# Shaping a minibinder against an anti-sigma factor antagonist

The target was an anti-sigma factor antagonist from Acidobacteriota.

Target sequence: MRARAMQASVRQSGNATIVDVVGDIDLENSPRLRKTLLEALRQAPRVIVNLQQVGYIDSSGIASLVEGLKESQTRKTRFILFGLSKAAREVFRLTRLIHVFEVYETEEQALAA

Starting minibinder sequence: SREEAEERKADIRRQFGAVDELIREQLRENGEIEENREHYLALARYFKREKERFLREVEEEAQ

Backbone model:
């Protein structure tokens, strides 16, 4: 009945773990995203977050991504995003967060990085 | 439950603490130029207000 769960699933491609996120990221589901990201970062030298199917992300979602970034710096793991919507990319640009994250448009670009 | 709410609030504090830490790094690296300093201080205030709002929402839902 309450159908609007964000889903985050994990798959492997070479030495990278790809986290596919589907749905909106908000306060109700950012703890699940956080847990998934941190676990992936503990287990792989490259973690790539697929945001192509994310329409909306609020400040709690951004904070979860920043926590992932900080964890990646601690573990010396690559933390890569791809597929930001136009709206999300503009927020990242205006806040100047775009320059602290490694961001690409496609999975192929993220994997080649 | 109350235990779930306290755990959720702790998570919020960790997530937003990571943002605060990142902003402080940016201030150290880029804050000598006034426009950069003003930008990052404003960003810090925005995320602090957002953190406080989410903490209130979690507390209200637990009551």
């Amino acid at each position: 009945m309450r159908a609007r769960a964000m889903q985050a699933s994990v798959r492997q491609s070479g030495n990278a773990t790809i986290v596919d996120v589907v749905g909106d990221i908000d306060l109700e589901n950012s703890p699940r995203l956080r847990k998934t990201l941190l676990e992936a970062l503990r287990q792989a030298p490259r973690v790539i977050v697929n945001l192509q199917q994310v329409g909306y992300i609020d400040s709690s979602g951004i904070a979860s991504l920043v926590e992932g970034l900080k964890e990646s710096q601690t573990r010396k793991t690559r933390f890569i995003l791809f597929g930001l919507s136009k709206a999300a990319r503009e927020v990242f640009r205006l806040t100047r967060l775009i320059h602290v994250f490694e961001v690409y448009e496609t999975e192929e670009q993220a994997l080649a990085a | 439950s109350r235990e779930e709410a306290e755990e959720r609030k702790a998570d919020i504090r960790r997530q937003f603490g990571a943002v605060d830490e990142l902003i402080r790094e940016q201030l150290r690296e880029n804050g000598e130029i006034e426009e950069n300093r003003e930008h990052y201080l404003a960003l810090a205030r925005y995320f602090k207000r957002e953190k406080e709002r989410f903490l209130r929402e979690v507390e209200e839902e637990a009551q």

All structures and binding effects described here were predicted by computation, and none was measured in an experiment.

## Side chains facing the target's Arg96, Arg34 and Ser59

The first candidate carried E35Q, and its predicted affinity stood below that of the starting design, which remained the baseline. Glu35, on the binder's second helix, had formed a salt bridge with target Arg96. Glutamine has nearly the same shape but no charge, and it found no lasting partner. The lost bridge may have mattered in this design, though one replacement could not show that the position required an acid.

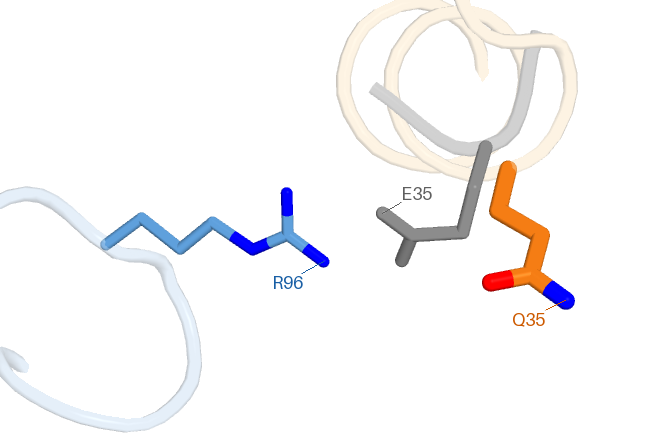
E35Q beside target Arg96, with the old side chain in gray, the new one in orange and the target in blue. Each close-up shows one of several predicted models, with close polar atoms joined by dashes; only those that persist from model to model count as bonds in the text.

For predicted binding to the target, D11A was harmful. Asp11, on the binder's first helix, had paired with target Arg34, whereas the small, neutral alanine held no stable contact. Binder Glu21 also came away from target Lys70, and binder Glu61 ended up near the similarly charged target Glu28. Removing the salt bridge was the most direct explanation, and the aspartate stayed.

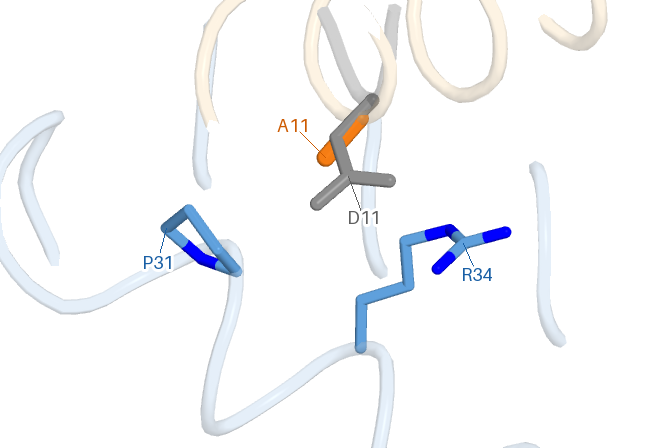
D11A with target Pro31 and Arg34.

Compared with the baseline, Y46T produced looser binding in the model. The ring of Tyr46, on the binder's second helix, had rested against target Ser59, and the much shorter threonine apparently could not span the gap. Binder Glu61 again sat close to target Glu28. This replacement was also set aside.

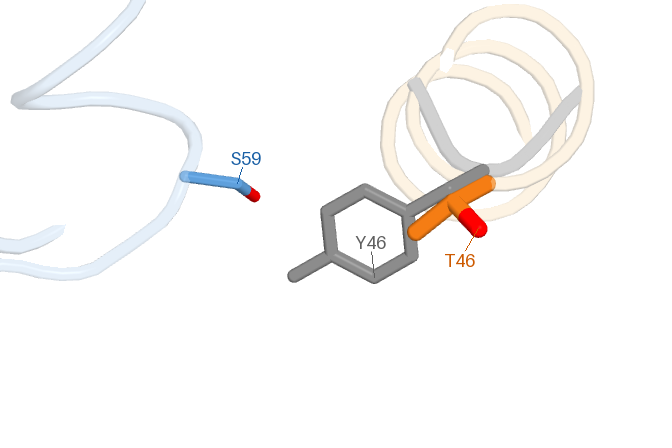
Y46T with target Ser59.

## The first helix and the surface around target Ser30

According to the prediction, Q15R made the binder better at holding the target. Binder Gln15 had lain against target Arg34 and Ala63, with hydrogen bonds to Ser64 and the backbone of Ser60. Arginine kept all of this, added a hydrogen bond to target Ser30, and packed against both Ser30 and Ser64. Its longer reach probably outweighed any cost of putting a positive charge beside target Arg34. This candidate became the baseline.

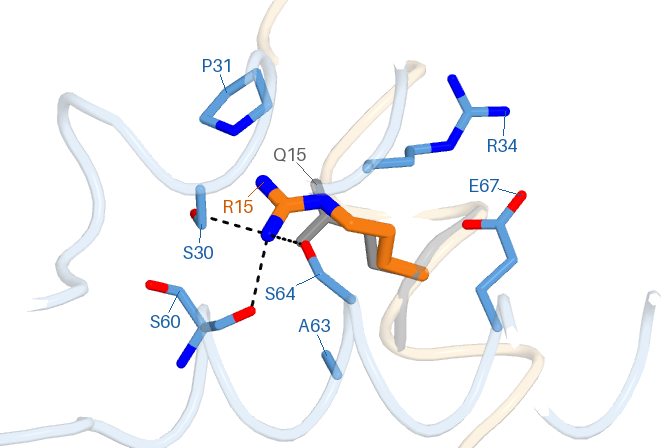
Q15R among target Ser30, Arg34, Ser60, Ala63 and Ser64.

## The target's Leu27 patch and contacts along both helices

Predicted affinity after F54Y stood far below that of the baseline. Phe54, on the binder's second helix, had nestled against target Leu27 and Ser60. Tyrosine preserved that packing and added hydrogen bonds to target Asp58 and Ser59, while binder Arg15 lost its packing against target Ser30. These contacts did not readily explain so large a drop. One possibility is that stripping water from the new hydroxyl cost more than its hydrogen bonds returned.

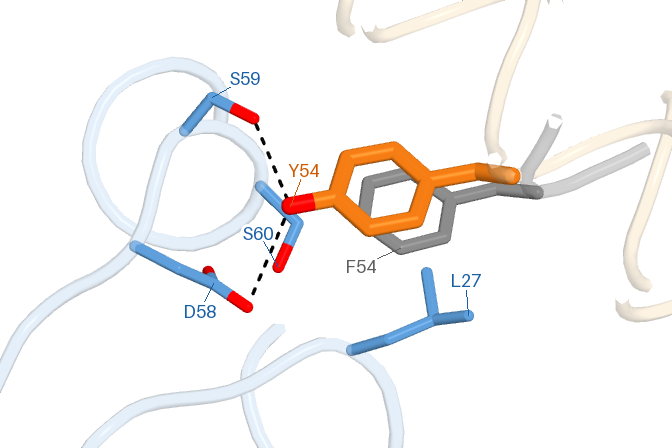
F54Y with target Leu27, Asp58, Ser59 and Ser60.

For modelled binding, N36Y+H39F+F47R was very harmful. In the baseline, binder Asn36 had hydrogen-bonded to target Arg96, binder His39 had hydrogen-bonded to the backbone of target Thr95, and binder Phe47 had covered target Ser59 and Ile62. The candidate could not be placed reliably on the target, so its new contacts were unknown. It put bulkier rings at polar contact points and a charge at a hydrophobic one, and any of these could have been responsible.

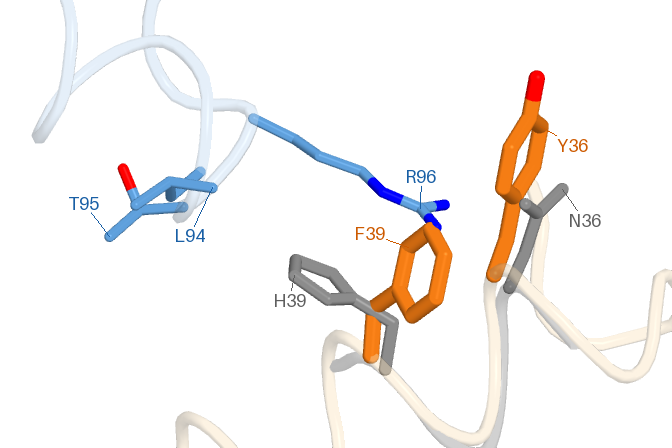
H39F and N36Y near target Leu94, Thr95 and Arg96, with the candidate laid onto the earlier design's pose.

F54L, set against the baseline, produced much looser predicted binding. The binder's Phe54 ring had sat on target Leu27 and Ser60, and with leucine there the model found no convincing bound arrangement. Leucine is hydrophobic too, but it is smaller and has no flat face. Together with the tyrosine result, this suggested that the site preferred an aromatic ring without a polar tip.

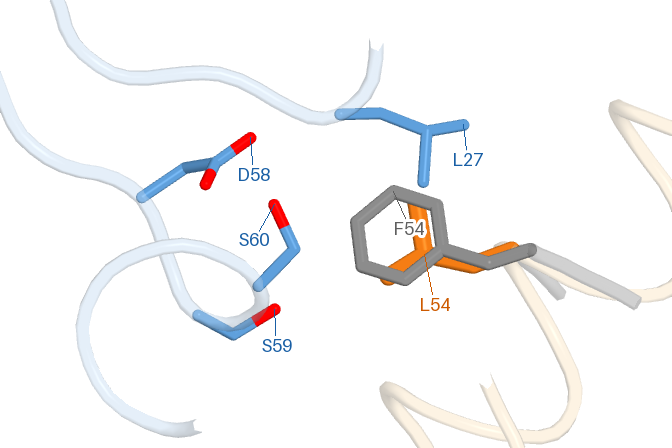
F54L with target Leu27, Asp58, Ser59 and Ser60.

The prediction had L22Y+E25L+F54L making the binder much worse at holding the target. On the first helix, binder Leu22 had touched target Val66 and Val100, and binder Glu25 had formed a salt bridge with target Lys70, which leucine cannot do. The new complex was too uncertain to read contacts from. Since F54L alone had already caused a large drop, little could be learned about its companions. The baseline still carried only Q15R.

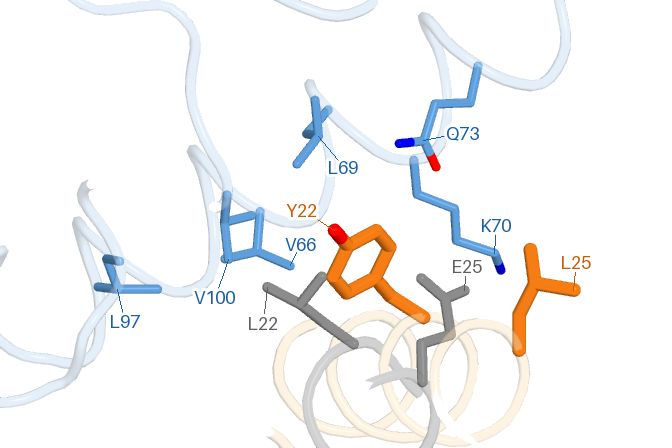
L22Y and E25L near target Val66, Lys70, Leu97 and Val100.

## Around the target's Ala63 and Thr95

Computed affinity after R15M stood far above that of the baseline. Methionine gave up the hydrogen bonds that binder Arg15 had made, but it still packed against target Ser30, Arg34, Ala63 and Ser64, and it reached Pro31 as well. Elsewhere, binder Arg14 settled against target Arg34, and target Ser59 regained contact with binder Tyr46 while losing it with binder Phe16.

A flexible, uncharged chain probably filled this space without the expense of burying a charge next to target Arg34. Even among polar neighbors, fit seemed to matter more than hydrogen bonding. Met15 was carried forward in the new baseline.

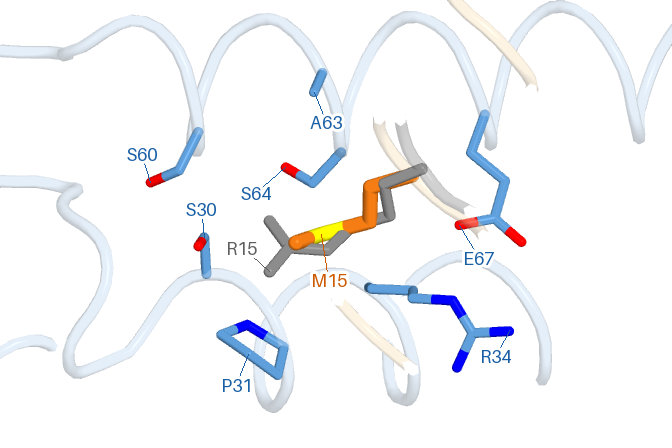
R15M among target Ser30, Pro31, Arg34, Ala63 and Ser64.

For binding to the target, F16W+L43M+F54Y was predicted to be very damaging. Binder Trp16 added target Ser59 to the Ser60 and Ala63 contacts of the old phenylalanine, and binder Met43 reached target Leu97 as well as Thr95. Binder Tyr54 again hydrogen-bonded to target Asp58 and Ser59. In exchange, the binder lost the packing of Met15 against target Pro31, the Glu35 salt bridge to target Arg96, and the His39 hydrogen bond to the backbone of target Thr95. F54Y was a plausible cause given its earlier showing, but the other replacements were never tested alone.

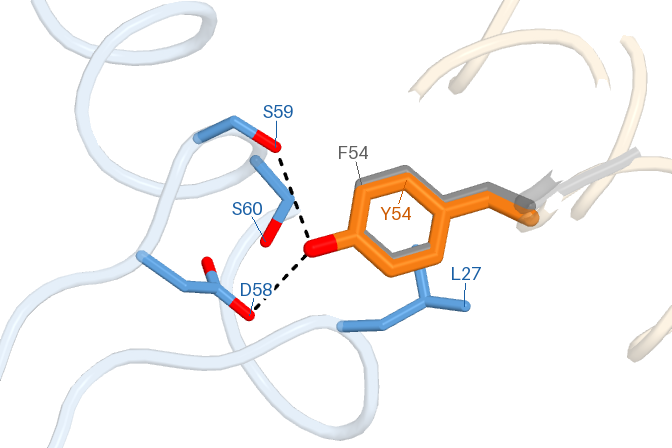
F54Y beside target Leu27, Asp58, Ser59 and Ser60.

Relative to the baseline, D11K+F16Y+F54I produced far looser modelled binding. Binder Lys11 only grazed target Pro31 and Arg34, where aspartate had supplied packing and a salt bridge. Binder Ile54 kept target Leu27 but lost Ser60. Binder Tyr16 gained hydrogen bonds to target Ser59 and the backbone of Ser60, and binder Met15 picked up contacts with target Ser60 and Glu67. The drop agreed with the earlier losses at binder positions 11 and 54, although it could not be assigned to any one replacement.

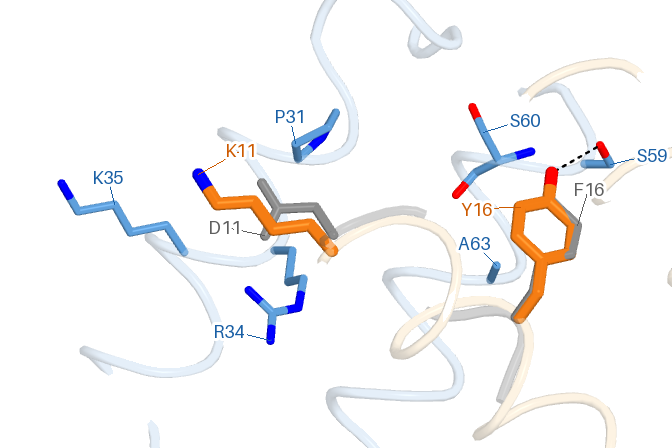
F16Y and D11K with target Pro31, Arg34, Ser59, Ser60 and Ala63.

According to the model, Q26R+E35R+L43I left the binder much less able to hold the target. Binder Arg26, like the glutamine before it, hardly reached target Val100, and binder Arg35 lost the glutamate's salt bridge to target Arg96. Binder Ile43 touched target Arg96 in addition to Thr95, while binder His39 abandoned Thr95 for a hydrogen bond to Arg96. The rearrangement around this target loop may have been costly, but the individual effects could not be separated. None of these replacements was kept.

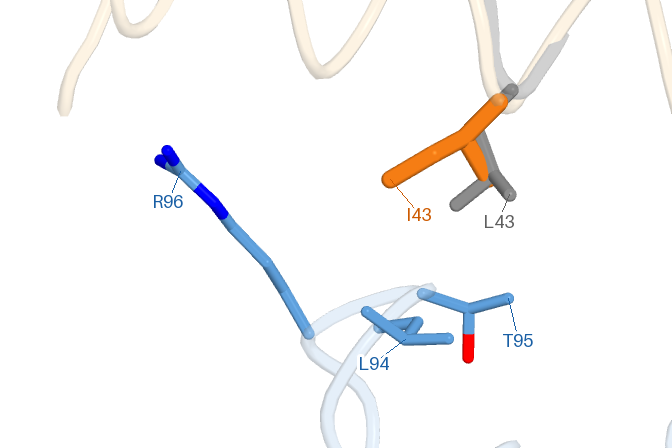
L43I with target Leu94, Thr95 and Arg96.

## Acidic residues on the second helix

Expected affinity after E57M stood about level with that of the baseline. Binder Glu57 had only brushed target Leu27, and methionine did no more. A hydrophobic side chain presumably had little to gain so far out on the rim, and the glutamate was retained.

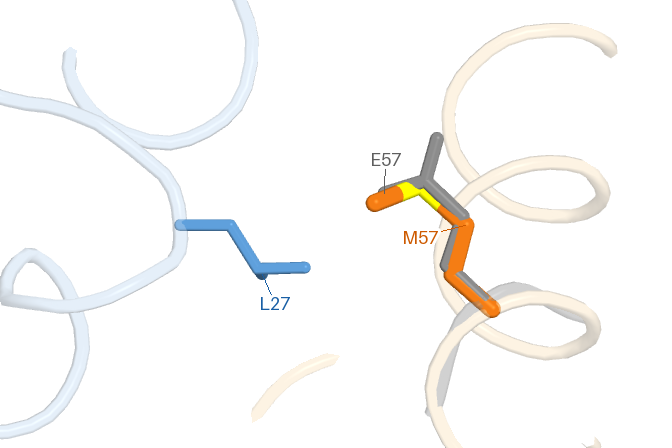
E57M with target Leu27.

For predicted binding, E50D was essentially inconsequential. Like binder Glu50, the shorter aspartate lay against target Ser59 and hydrogen-bonded to it, and binder Phe16 recovered its contact with that serine. Either acid seemed able to do the job, so the baseline did not change.

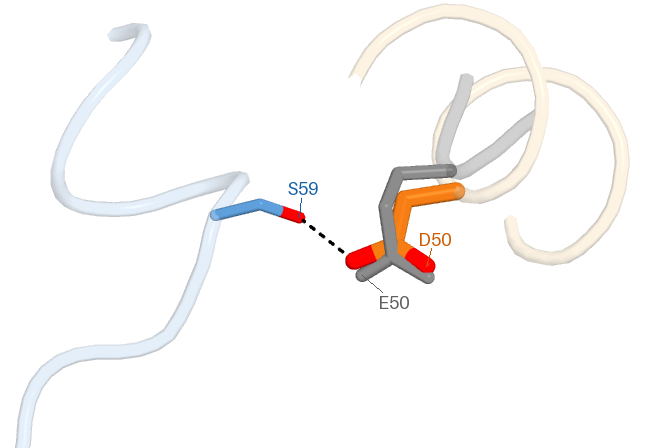
E50D with target Ser59.

## Along the first helix and across to target Arg96

Compared with the baseline, R8H+R14S+Q26L produced tighter predicted binding. Binder Arg8 had by then been forming a salt bridge with target Glu28, whereas histidine leaned on target Leu27 and hydrogen-bonded to its backbone. Binder Arg14 had held a positive charge against target Arg34, and serine replaced that contact with hydrogen bonds to Arg34 and Glu67. Binder Leu26 packed against target Val100, which glutamine had scarcely reached, while binder Met15 lost touch with target Pro31.

Relief of charge repulsion and added hydrophobic contact were both reasonable explanations, but no replacement was isolated. All three went into the new baseline.

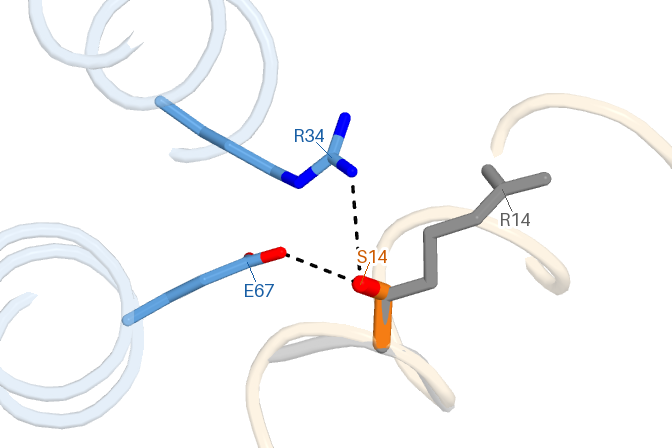
R14S with target Arg34 and Glu67.

In the prediction, I12L+F16Q+A18Y made the binder far worse at holding the target. Binder Ile12 had contacted target Leu27, binder Phe16 had covered target Ser60 and Ala63, and binder Ala18 had fitted against target Val66 and Glu67. No trustworthy placement emerged for the candidate. Losing the ring at position 16 or crowding a tyrosine into the space of an alanine could each have disturbed the fit, as could the altered branching at position 12.

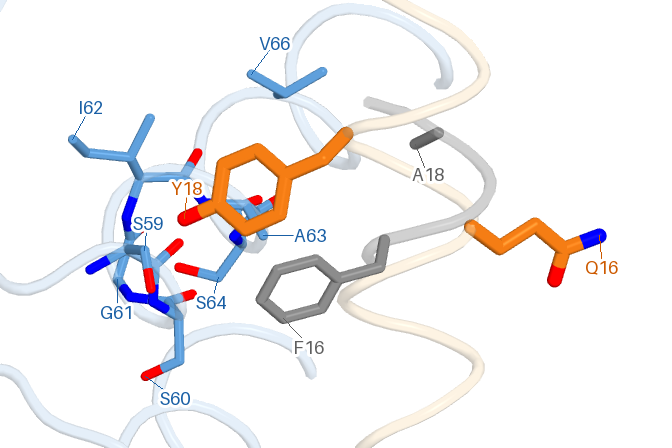
F16Q and A18Y near target Ser59, Ser60, Ala63 and Val66, with the candidate superimposed on the earlier design's pose.

Modelled affinity after M15I stood far below that of the baseline. Isoleucine kept the contacts of binder Met15 with target Arg34, Ala63 and Ser64, and added Ser60 and Glu67, but it no longer reached Ser30. Arginine and methionine had both extended to that serine, while glutamine had not. The position therefore appeared to favor a long side chain over one that branches near the backbone, and methionine stayed.

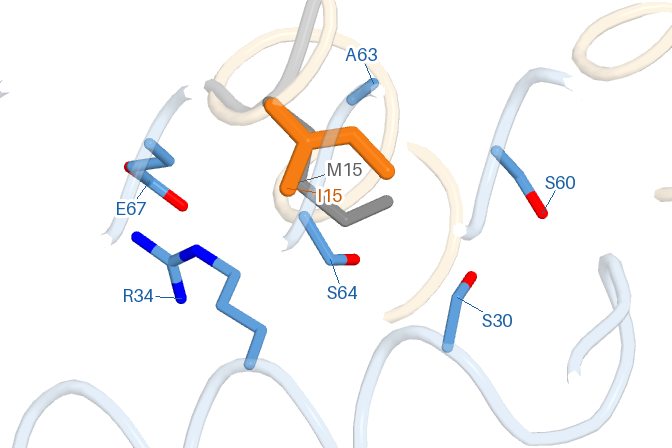
M15I among target Ser30, Arg34, Ser60, Ala63, Ser64 and Glu67.

For computed binding, E35R made little difference, and it was not adopted. Binder Glu35 had paired with target Arg96, and arginine made no persistent contact. Losing the same bridge had accompanied a drop with E35Q in the starting design, and the contacts did not explain the difference. The bridge may have mattered less once the first helix had improved. The result also cautioned against blaming E35R alone for the fate of Q26R+E35R+L43I.

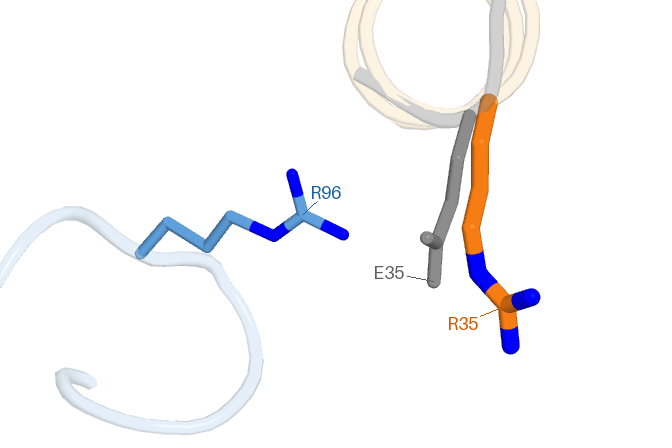
E35R with target Arg96.

## What the target wants from a binder

The best design overall carried R8H+R14S+Q15M+Q26L relative to the start, all on the first helix. It was predicted to bind far better than the starting design, and its interface was modelled with confidence.

Final minibinder sequence: SREEAEEHKADIRSMFGAVDELIRELLRENGEIEENREHYLALARYFKREKERFLREVEEEAQ

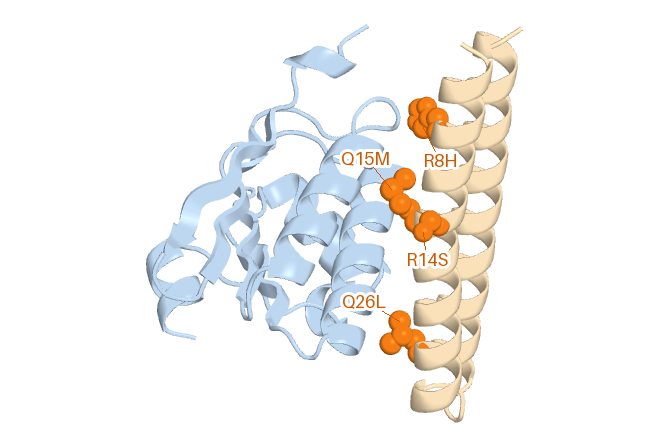
The whole final complex, with the target in pale blue, the binder in pale orange and the side chains that differ from the start as orange spheres.

The clearest preferences lay at binder positions 15 and 54. At 15, the predictions favored a long, flexible, uncharged methionine stretching across target Ser30, Arg34, Ala63 and Ser64. At 54, they favored phenylalanine against target Leu27 and Ser60, with both tyrosine and leucine faring far worse. They also favored an acid at binder position 11 to meet target Arg34, and a large side chain such as tyrosine at 46 to reach target Ser59. Either acid served at binder position 50, position 57 was indifferent to methionine, and the value of an acid at 35 varied between candidates.

The binder's His8, Ser14 and Leu26 were favored as a set, combining a small neutral residue near target Arg34 with packing against target Leu27 and Val100. Much of the remaining interface came from the binder's hydrophobic Ile12, Phe16, Ala18, Val19, Leu22, Leu43 and Phe47, and from the polar contacts of its Glu25, Asn36 and His39, though none of these was tested singly.

The predictions argued against a positive charge beside target Arg34, a short branched residue at binder position 15, and trading away well-fitted nonpolar side chains just to gain hydrogen bonds.